The target is large ribosomal subunit protein uL6 from Gloeobacter violaceus, or possibly one domain of it. Its binding site spans helices, strands and loops, and faces two helices of a 63-residue minibinder.

Target sequence: MSRIGKLPIAIPPKVEVTLDGRRVVVKGPKGTLDLTLPDSVEVVREDGRLLVTRRGESRRAREQHGLGRTLVANMVTGVTTGFTKPMQIAGVGYRVALTGRKLTINAGFSHPIEIELPAGIDIEVDPKASAIAGTRNQQGFNFVIKGFDKQAVGDLAAKIRDIRPPEPYKGKGIRYTAEKILLKAGKSGKK

Starting binder: SEAERQLRRRIEFYEGLLAHYDEQIEALRRAGDDEAIREEIRELEREREAVLEFYRRLLRENQ

Here is the predicted structure of the unmutated complex.
Amino acid sequence: MSRIGKLPIAIPPKVEVTLDGRRVVVKGPKGTLDLTLPDSVEVVREDGRLLVTRRGESRRAREQHGLGRTLVANMVTGVTTGFTKPMQIAGVGYRVALTGRKLTINAGFSHPIEIELPAGIDIEVDPKASAIAGTRNQQGFNFVIKGFDKQAVGDLAAKIRDIRPPEPYKGKGIRYTAEKILLKAGKSGKK
Amino acid sequence: SEAERQLRRRIEFYEGLLAHYDEQIEALRRAGDDEAIREEIRELEREREAVLEFYRRLLRENQ
């Protein structure tokens, strides 16, 4: 088995890392993140790099070691490059719009749904309608959620999707761009 | 023209998104090779592919 946890994680320029026991704080151009690692995992600074090590050789310790490396690597990536979650809204009259920090969603309800963006989250909307793949002839809009906190981006993406999940006949609704939606077969209506 | 500038901005937006996926995948590959990392890379690759398919369509339709 590879000893993956022995590979160092580079600390990019303009990234500051603070280590306090199992707590890791990573500060960069896009923001600051902190994380408390599992009991069997430690992070030490060595020669401008972060070394994620494990205490013990049990299966659980090895699994937590790999997870710990992923989490620390994602903290560094998040505060430097950032994370994105591409999404789509499909359906006649369905749309999203951003005004300042307020996202307005029209998805077939009697009133628009408004969401205040959390700090560190941004959304970019492609203003031109496009055909949305995997739908039955639906048009819609692409938009992308961006942020330095991967979990915060994912949580907001899930919240927005749950406002109007894709329906199984035409595929109308809000979806992740990479999400595969299986449409039910249906016969043409009378007319 | 304004239409040409808008198209250029859209193209740059999707190219930047694809580049961000490439950076994230590369950073994860350097971080290790356990199952948690491999699973995250697979998810990023799936998202990248979906964006790439749309980007290719955008280019073809505007030649």
């Amino acid at each position: 088995m590879s000893r993956i946890g022995k590979l160092p994680i580079a600390i990019p320029p303009k990234v500051e890392v603070t280590l306090d026991g199992r707590r890791v704080v990573v500060k960069g151009p896009k923001g600051t993140l902190d994380l408390t690692l599992p009991d069997s995992v430690e992070v030490v600074r060595e020669d401008g790099r972060l070394l994620v090590t494990r205490r013990g050789e049990s299966r659980r310790a090895r699994e937590q070691h790999g997870l710990g490396r992923t989490l620390v690597a994602n903290m560094v990536t998040g505060v430097t490059t950032g994370f994105t979650k591409p999404m789509q809204i499909a359906g006649v009259g369905y749309r999203v719009a951003l005004t300042g920090r307020k996202l307005t969603i029209n998805a077939g309800f009697s009133h628009p749904i408004e969401i205040e963006l959390p700090a560190g989250i941004d959304i970019e909307v492609d203003p031109k309608a496009s055909a949305i793949a995997g739908t039955r002839n639906q048009q819609g809009f692409n938009f992308v959620i961006k942020g330095f906190d991967k979990q915060a981006v994912g949580d907001l993406a899930a919240k927005i999707r749950d406002i109007r999940p894709p329906e199984p006949y035409k595929g109308k609704g809000i979806r992740y761009t990479a999400e595969k939606i299986l449409l039910k077969a249906g016969k043409s209506g009378k007319k | 023209s304004e239409a040409e500038r808008q198209l250029r901005r859209r193209i740059e937006f999707y190219e930047g998104l694809l580049a961000h996926y490439d950076e994230q995948i590369e950073a994860l590959r350097r971080a290790g090779d356990d199952e948690a990392i491999r699973e995250e890379i697979r998810e990023l690759e799936r998202e990248r592919e979906a964006v790439l398919e749309f980007y290719r369509r955008l280019l073809r339709e505007n030649q």

All structures and all verdicts on binding are computed, not measured. Each trial makes one replacement in the baseline, the best binder so far.

Problem: Is the F54H variant predicted to bind the target more tightly than the baseline?

Solution: No, predicted binding is much weaker. F54, in the binder's second helix, rests against target S130, and with histidine no reliable pose emerges. A smaller, more polar ring probably fills this spot poorly.

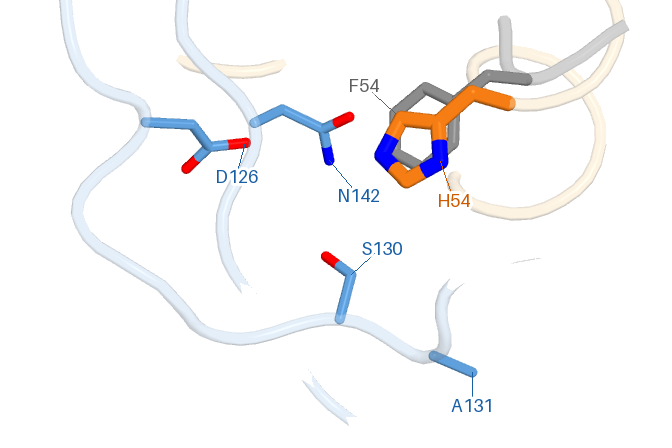
F54H beside target D126, S130, A131 and N142, with the old side chain gray, the new one orange and target residues blue. Here and below, any dashes link polar atoms that lie close in one sampled model; a bond that most other predictions lack is treated as absent in the text.

Problem: Would the modelled A50L variant bind more weakly than the baseline, or more strongly?

Solution: Much more weakly, most likely. A50, also in the second helix, fits against target loop residues T177 and A178. The leucine variant has no convincing placement, suggesting too little room for a larger side chain.

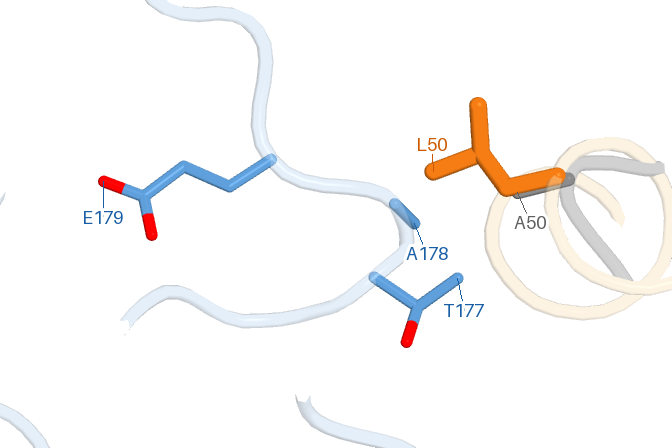
A50L overlaid on the baseline pose, near target T177, A178 and E179.

Problem: Evaluate how Y14A affects the binder relative to the baseline.

Solution: It probably underperforms by a wide margin. Y14, in the first helix, hydrogen-bonds to target D126. Alanine lacks both ring and hydroxyl, which may be why the variant cannot be positioned with confidence.

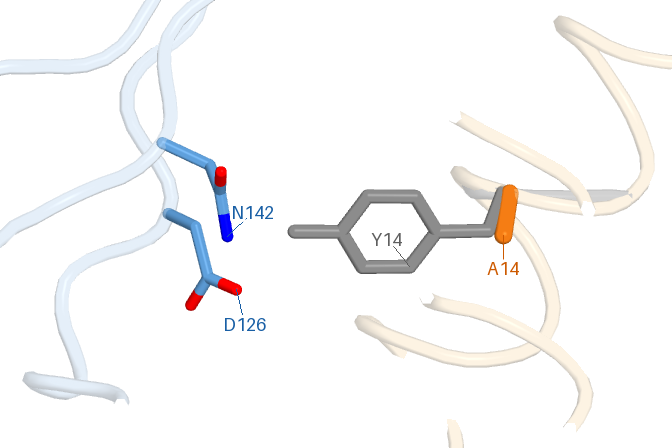
Y14A overlaid on the baseline pose, near target D126 and N142.

Problem: Is F13R expected to enhance or reduce affinity?

Solution: It is expected to reduce it sharply. F13, in the first helix, lies on target strand residues E124 and V144. Arginine could in principle pair with the glutamate, yet no dependable complex results, so this surface seems to prefer a nonpolar ring.

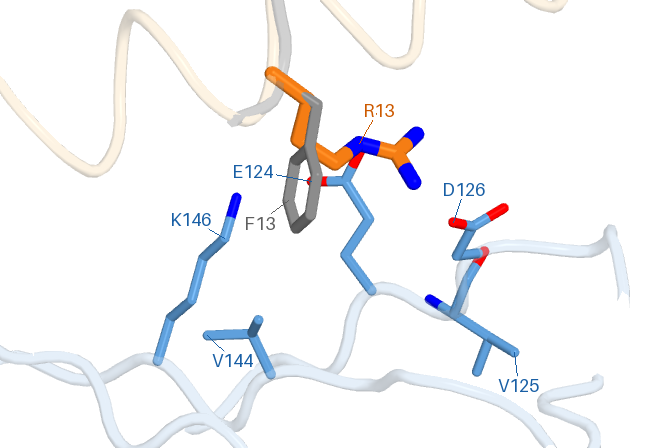
F13R overlaid on the baseline pose, near target E124, V125, D126 and V144.

Problem: Does E47S improve predicted binding?

Solution: No, the variant is predicted to bind worse. E47, in the second helix, forms a salt bridge with target K85 and contacts target A178. Short, neutral serine only grazes A178, and the binder shifts. Binder Y14 and Q24 gain hydrogen bonds, but binder Q24, D34 and A50 lose packing. The charge pair plausibly helps hold the helix in position.

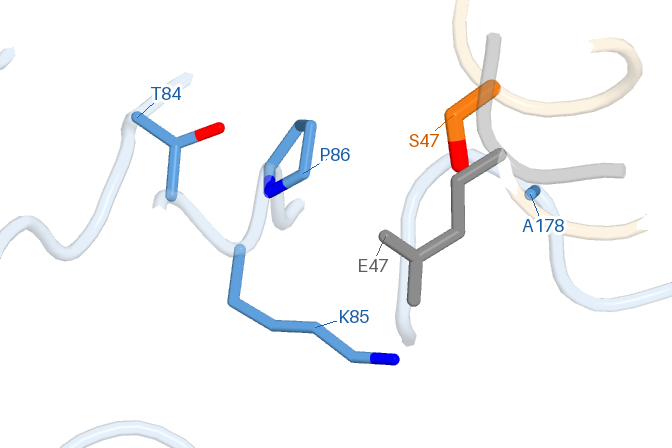
E47S with target T84, K85, P86 and A178.

Problem: Estimate whether D34I improves, impairs or maintains binding.

Solution: It likely impairs binding severely. D34 sits in the loop between the binder's helices, against target G66, and isoleucine leaves the pose uncertain. Aspartate often stabilizes turns and helix starts, a role a branched hydrophobic residue may be unable to fill.

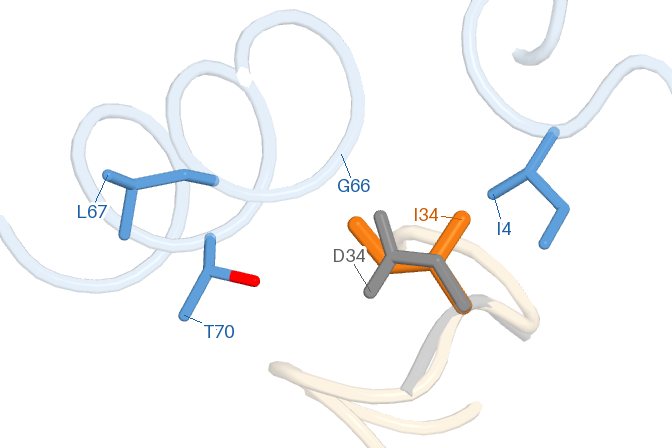
D34I overlaid on the baseline pose, near target G66, L67 and T70.

Problem: Is the L17I variant predicted to bind the target more tightly than the baseline?

Solution: Yes, predicted binding is tighter, and L17I enters the baseline. In the first helix, leucine touches target T84 and V144, whereas isoleucine keeps only V144. Elsewhere, binder Y14 gains packing and a hydrogen bond with target N142, and binder E23 hydrogen-bonds to target T81, though binder E43 loses its salt bridge to target K85. The benefit may come from how the whole helix settles.

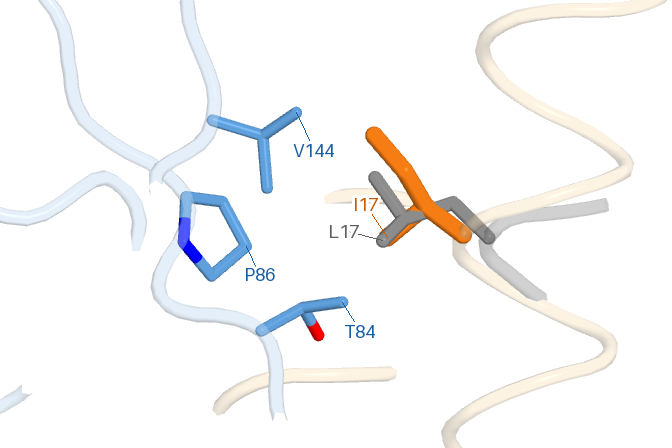
L17I with target T84, P86 and V144.

Problem: Would the modelled R30Y variant bind more weakly than the baseline, or more strongly?

Solution: Far more weakly, most likely. R30, late in the first helix, only brushes target L7 and P8, and tyrosine brushes L7 alone. Binder E23 loses its hydrogen bond to target T81, and binder I37 its packing on target R69. These modest changes do not readily explain so large a drop.

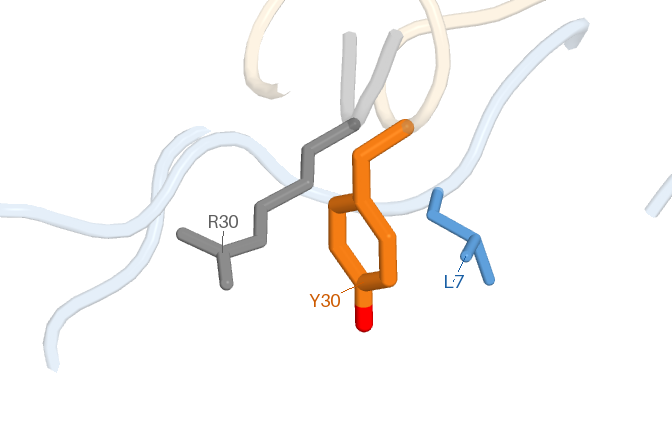
R30Y beside target L7.

Problem: Evaluate how H20D affects the binder relative to the baseline.

Solution: It probably falls far short. H20, midway along the first helix, covers target T81, G82 and T84. With aspartate, no trustworthy pose is found, perhaps because a short, charged group replaces a ring on this uncharged patch.

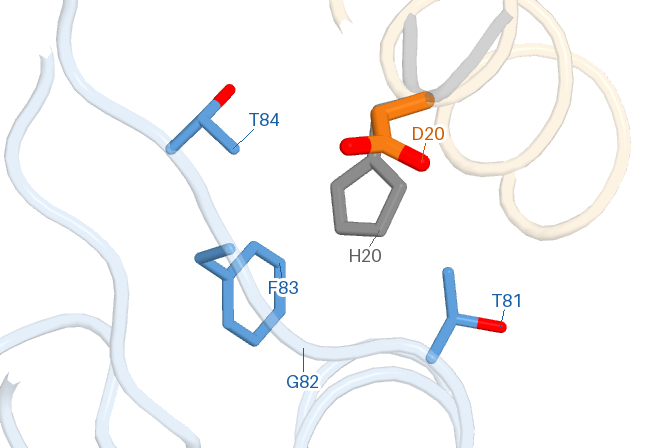
H20D overlaid on the baseline pose, near target T81, G82, F83 and T84.

Problem: Is Q24H expected to enhance or reduce affinity?

Solution: It is expected to enhance it, so Q24H joins L17I in the baseline. Q24, in the first helix, leans on target T77 and F83. Histidine keeps both contacts and adds a hydrogen bond to target N74, suggesting that a polar ring suits this mixed surface. Binder E40 also bonds to N74, and binder A31 meets target I9. These gains apparently outweigh binder F54 losing contact with target N142 and binder R10 lying near the like-charged target K128.

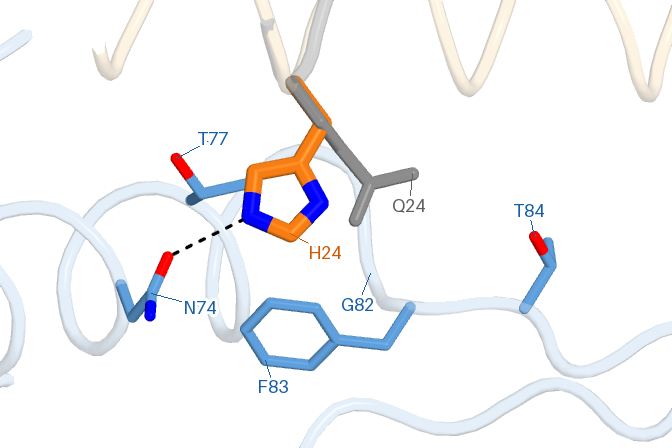
Q24H with target N74, T77 and F83.

Problem: Does Y14W improve predicted binding?

Solution: No, predicted binding falls steeply. Binder Y14 now packs against and hydrogen-bonds to both target D126 and N142. With tryptophan the binder moves, placing the new ring at target N106 and P112. Binder R10 and F13 leave target D126, and binder I17 leaves target V144. The bulkier ring probably cannot reproduce tyrosine's fit or its hydroxyl bonds.

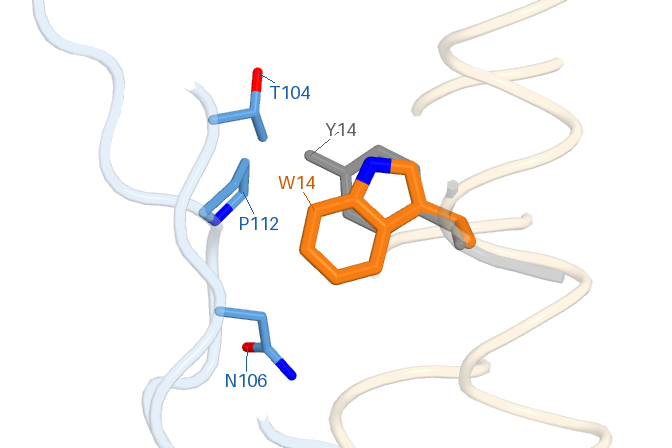
Y14W with the old binder overlaid on the new pose, near target T104, N106 and P112.

Problem: Estimate whether F54Y improves, impairs or maintains binding.

Solution: It likely improves binding, and F54Y is carried forward. Binder F54 touches target S130. Tyrosine retains that contact, adds packing on target Q88 and N142, and hydrogen-bonds to Q88 and the backbone of target A133. Binder F13 also reaches N142. A hydroxyl at the ring's tip seems to find polar partners that phenylalanine cannot use and histidine may be too short to reach.

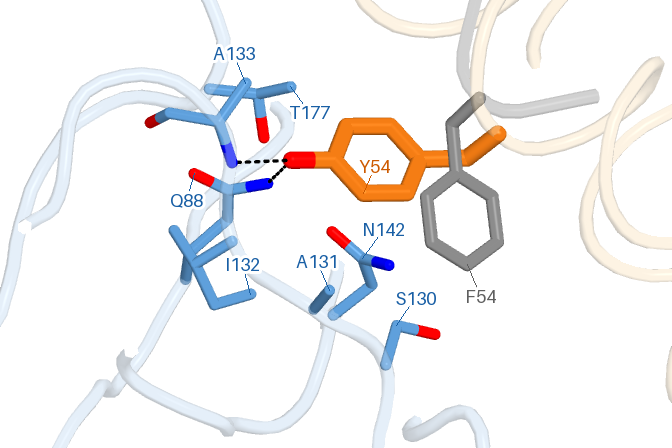
F54Y with target Q88, S130, A133 and N142.

Problem: Is the Y54W variant predicted to bind the target more tightly than the baseline?

Solution: No, predicted binding is weaker. Tryptophan still packs against target Q88, S130 and N142 and adds target I132, while binder A36 meets target G66. However, tyrosine's hydrogen bonds to target Q88 and A133 disappear, and extra bulk apparently does not make up for them.

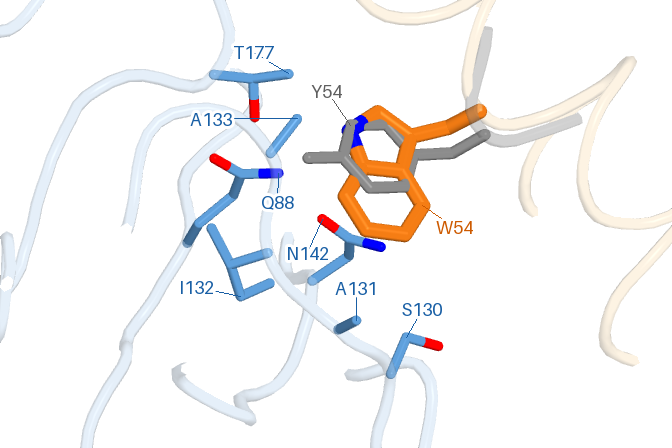
Y54W with target Q88, S130, I132, A133 and N142.

Problem: Would the modelled R10P variant bind more weakly than the baseline, or more strongly?

Solution: Much more weakly, most likely. R10, in the first helix, lies against target D126 and K128 and forms a salt bridge with D126. The proline variant has no reliable pose. Proline removes the charge and tends to break helices, and either effect could be responsible.

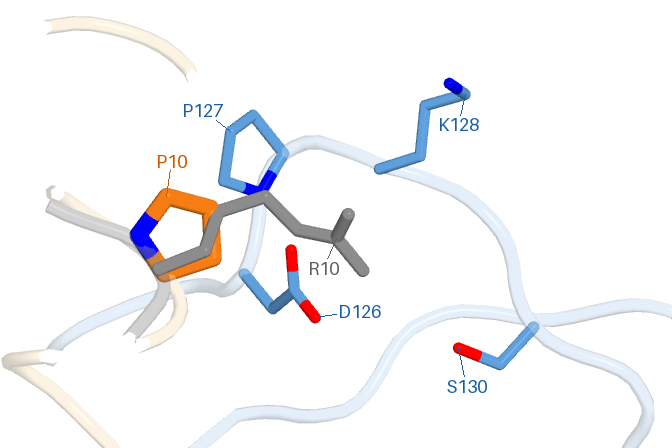
R10P overlaid on the baseline pose, near target D126, P127 and K128.

Problem: Evaluate how Y14T affects the binder relative to the baseline.

Solution: It probably underperforms badly. Binder Y14 packs against and hydrogen-bonds to target D126 and N142, while threonine yields no credible placement. Together with alanine and tryptophan, this suggests the position needs a hydroxyl held at tyrosine's reach.

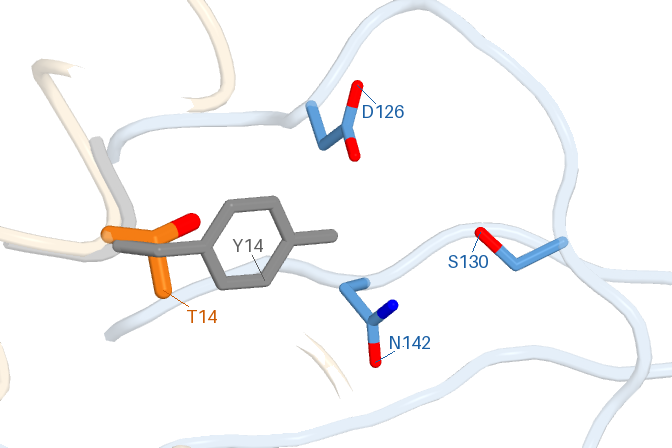
Y14T overlaid on the baseline pose, near target D126, S130 and N142.

The best design carries L17I, Q24H and F54Y. It is predicted to bind far better than the starting binder, with a confidently modelled interface.

Final binder: SEAERQLRRRIEFYEGILAHYDEHIEALRRAGDDEAIREEIRELEREREAVLEYYRRLLRENQ

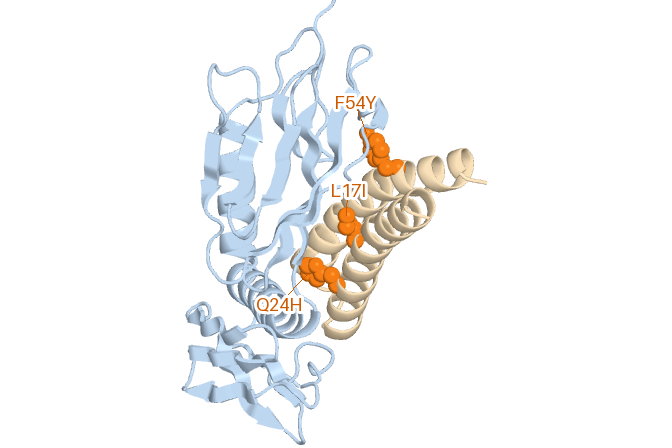
The whole final complex, with the target pale blue, the binder pale orange and side chains that differ from the start as orange spheres.

The predictions favor tyrosine at two binder positions: 14, bonding to target D126 and N142, and 54, bonding to target Q88 and the A133 backbone. They favor nonpolar F13 and I17 over target V144, and histidines at binder positions 20 and 24, facing target T81 and N74 respectively. Binder R10 and E47 supply opposite charges for target D126 and K85, small A50 suits target T177 and A178, and binder D34 pairs with target R69 in the final model.

In the binder, the predictions argue against tryptophan for either tyrosine, shorter side chains at 14, 47 or 54, arginine at 13, aspartate at 20, leucine at 50 and proline at 10. Even at the edge of the interface, tyrosine at 30 and isoleucine at 34 are disfavored. Overall, they favor side chains that preserve existing packing while placing a polar group within reach of a target partner.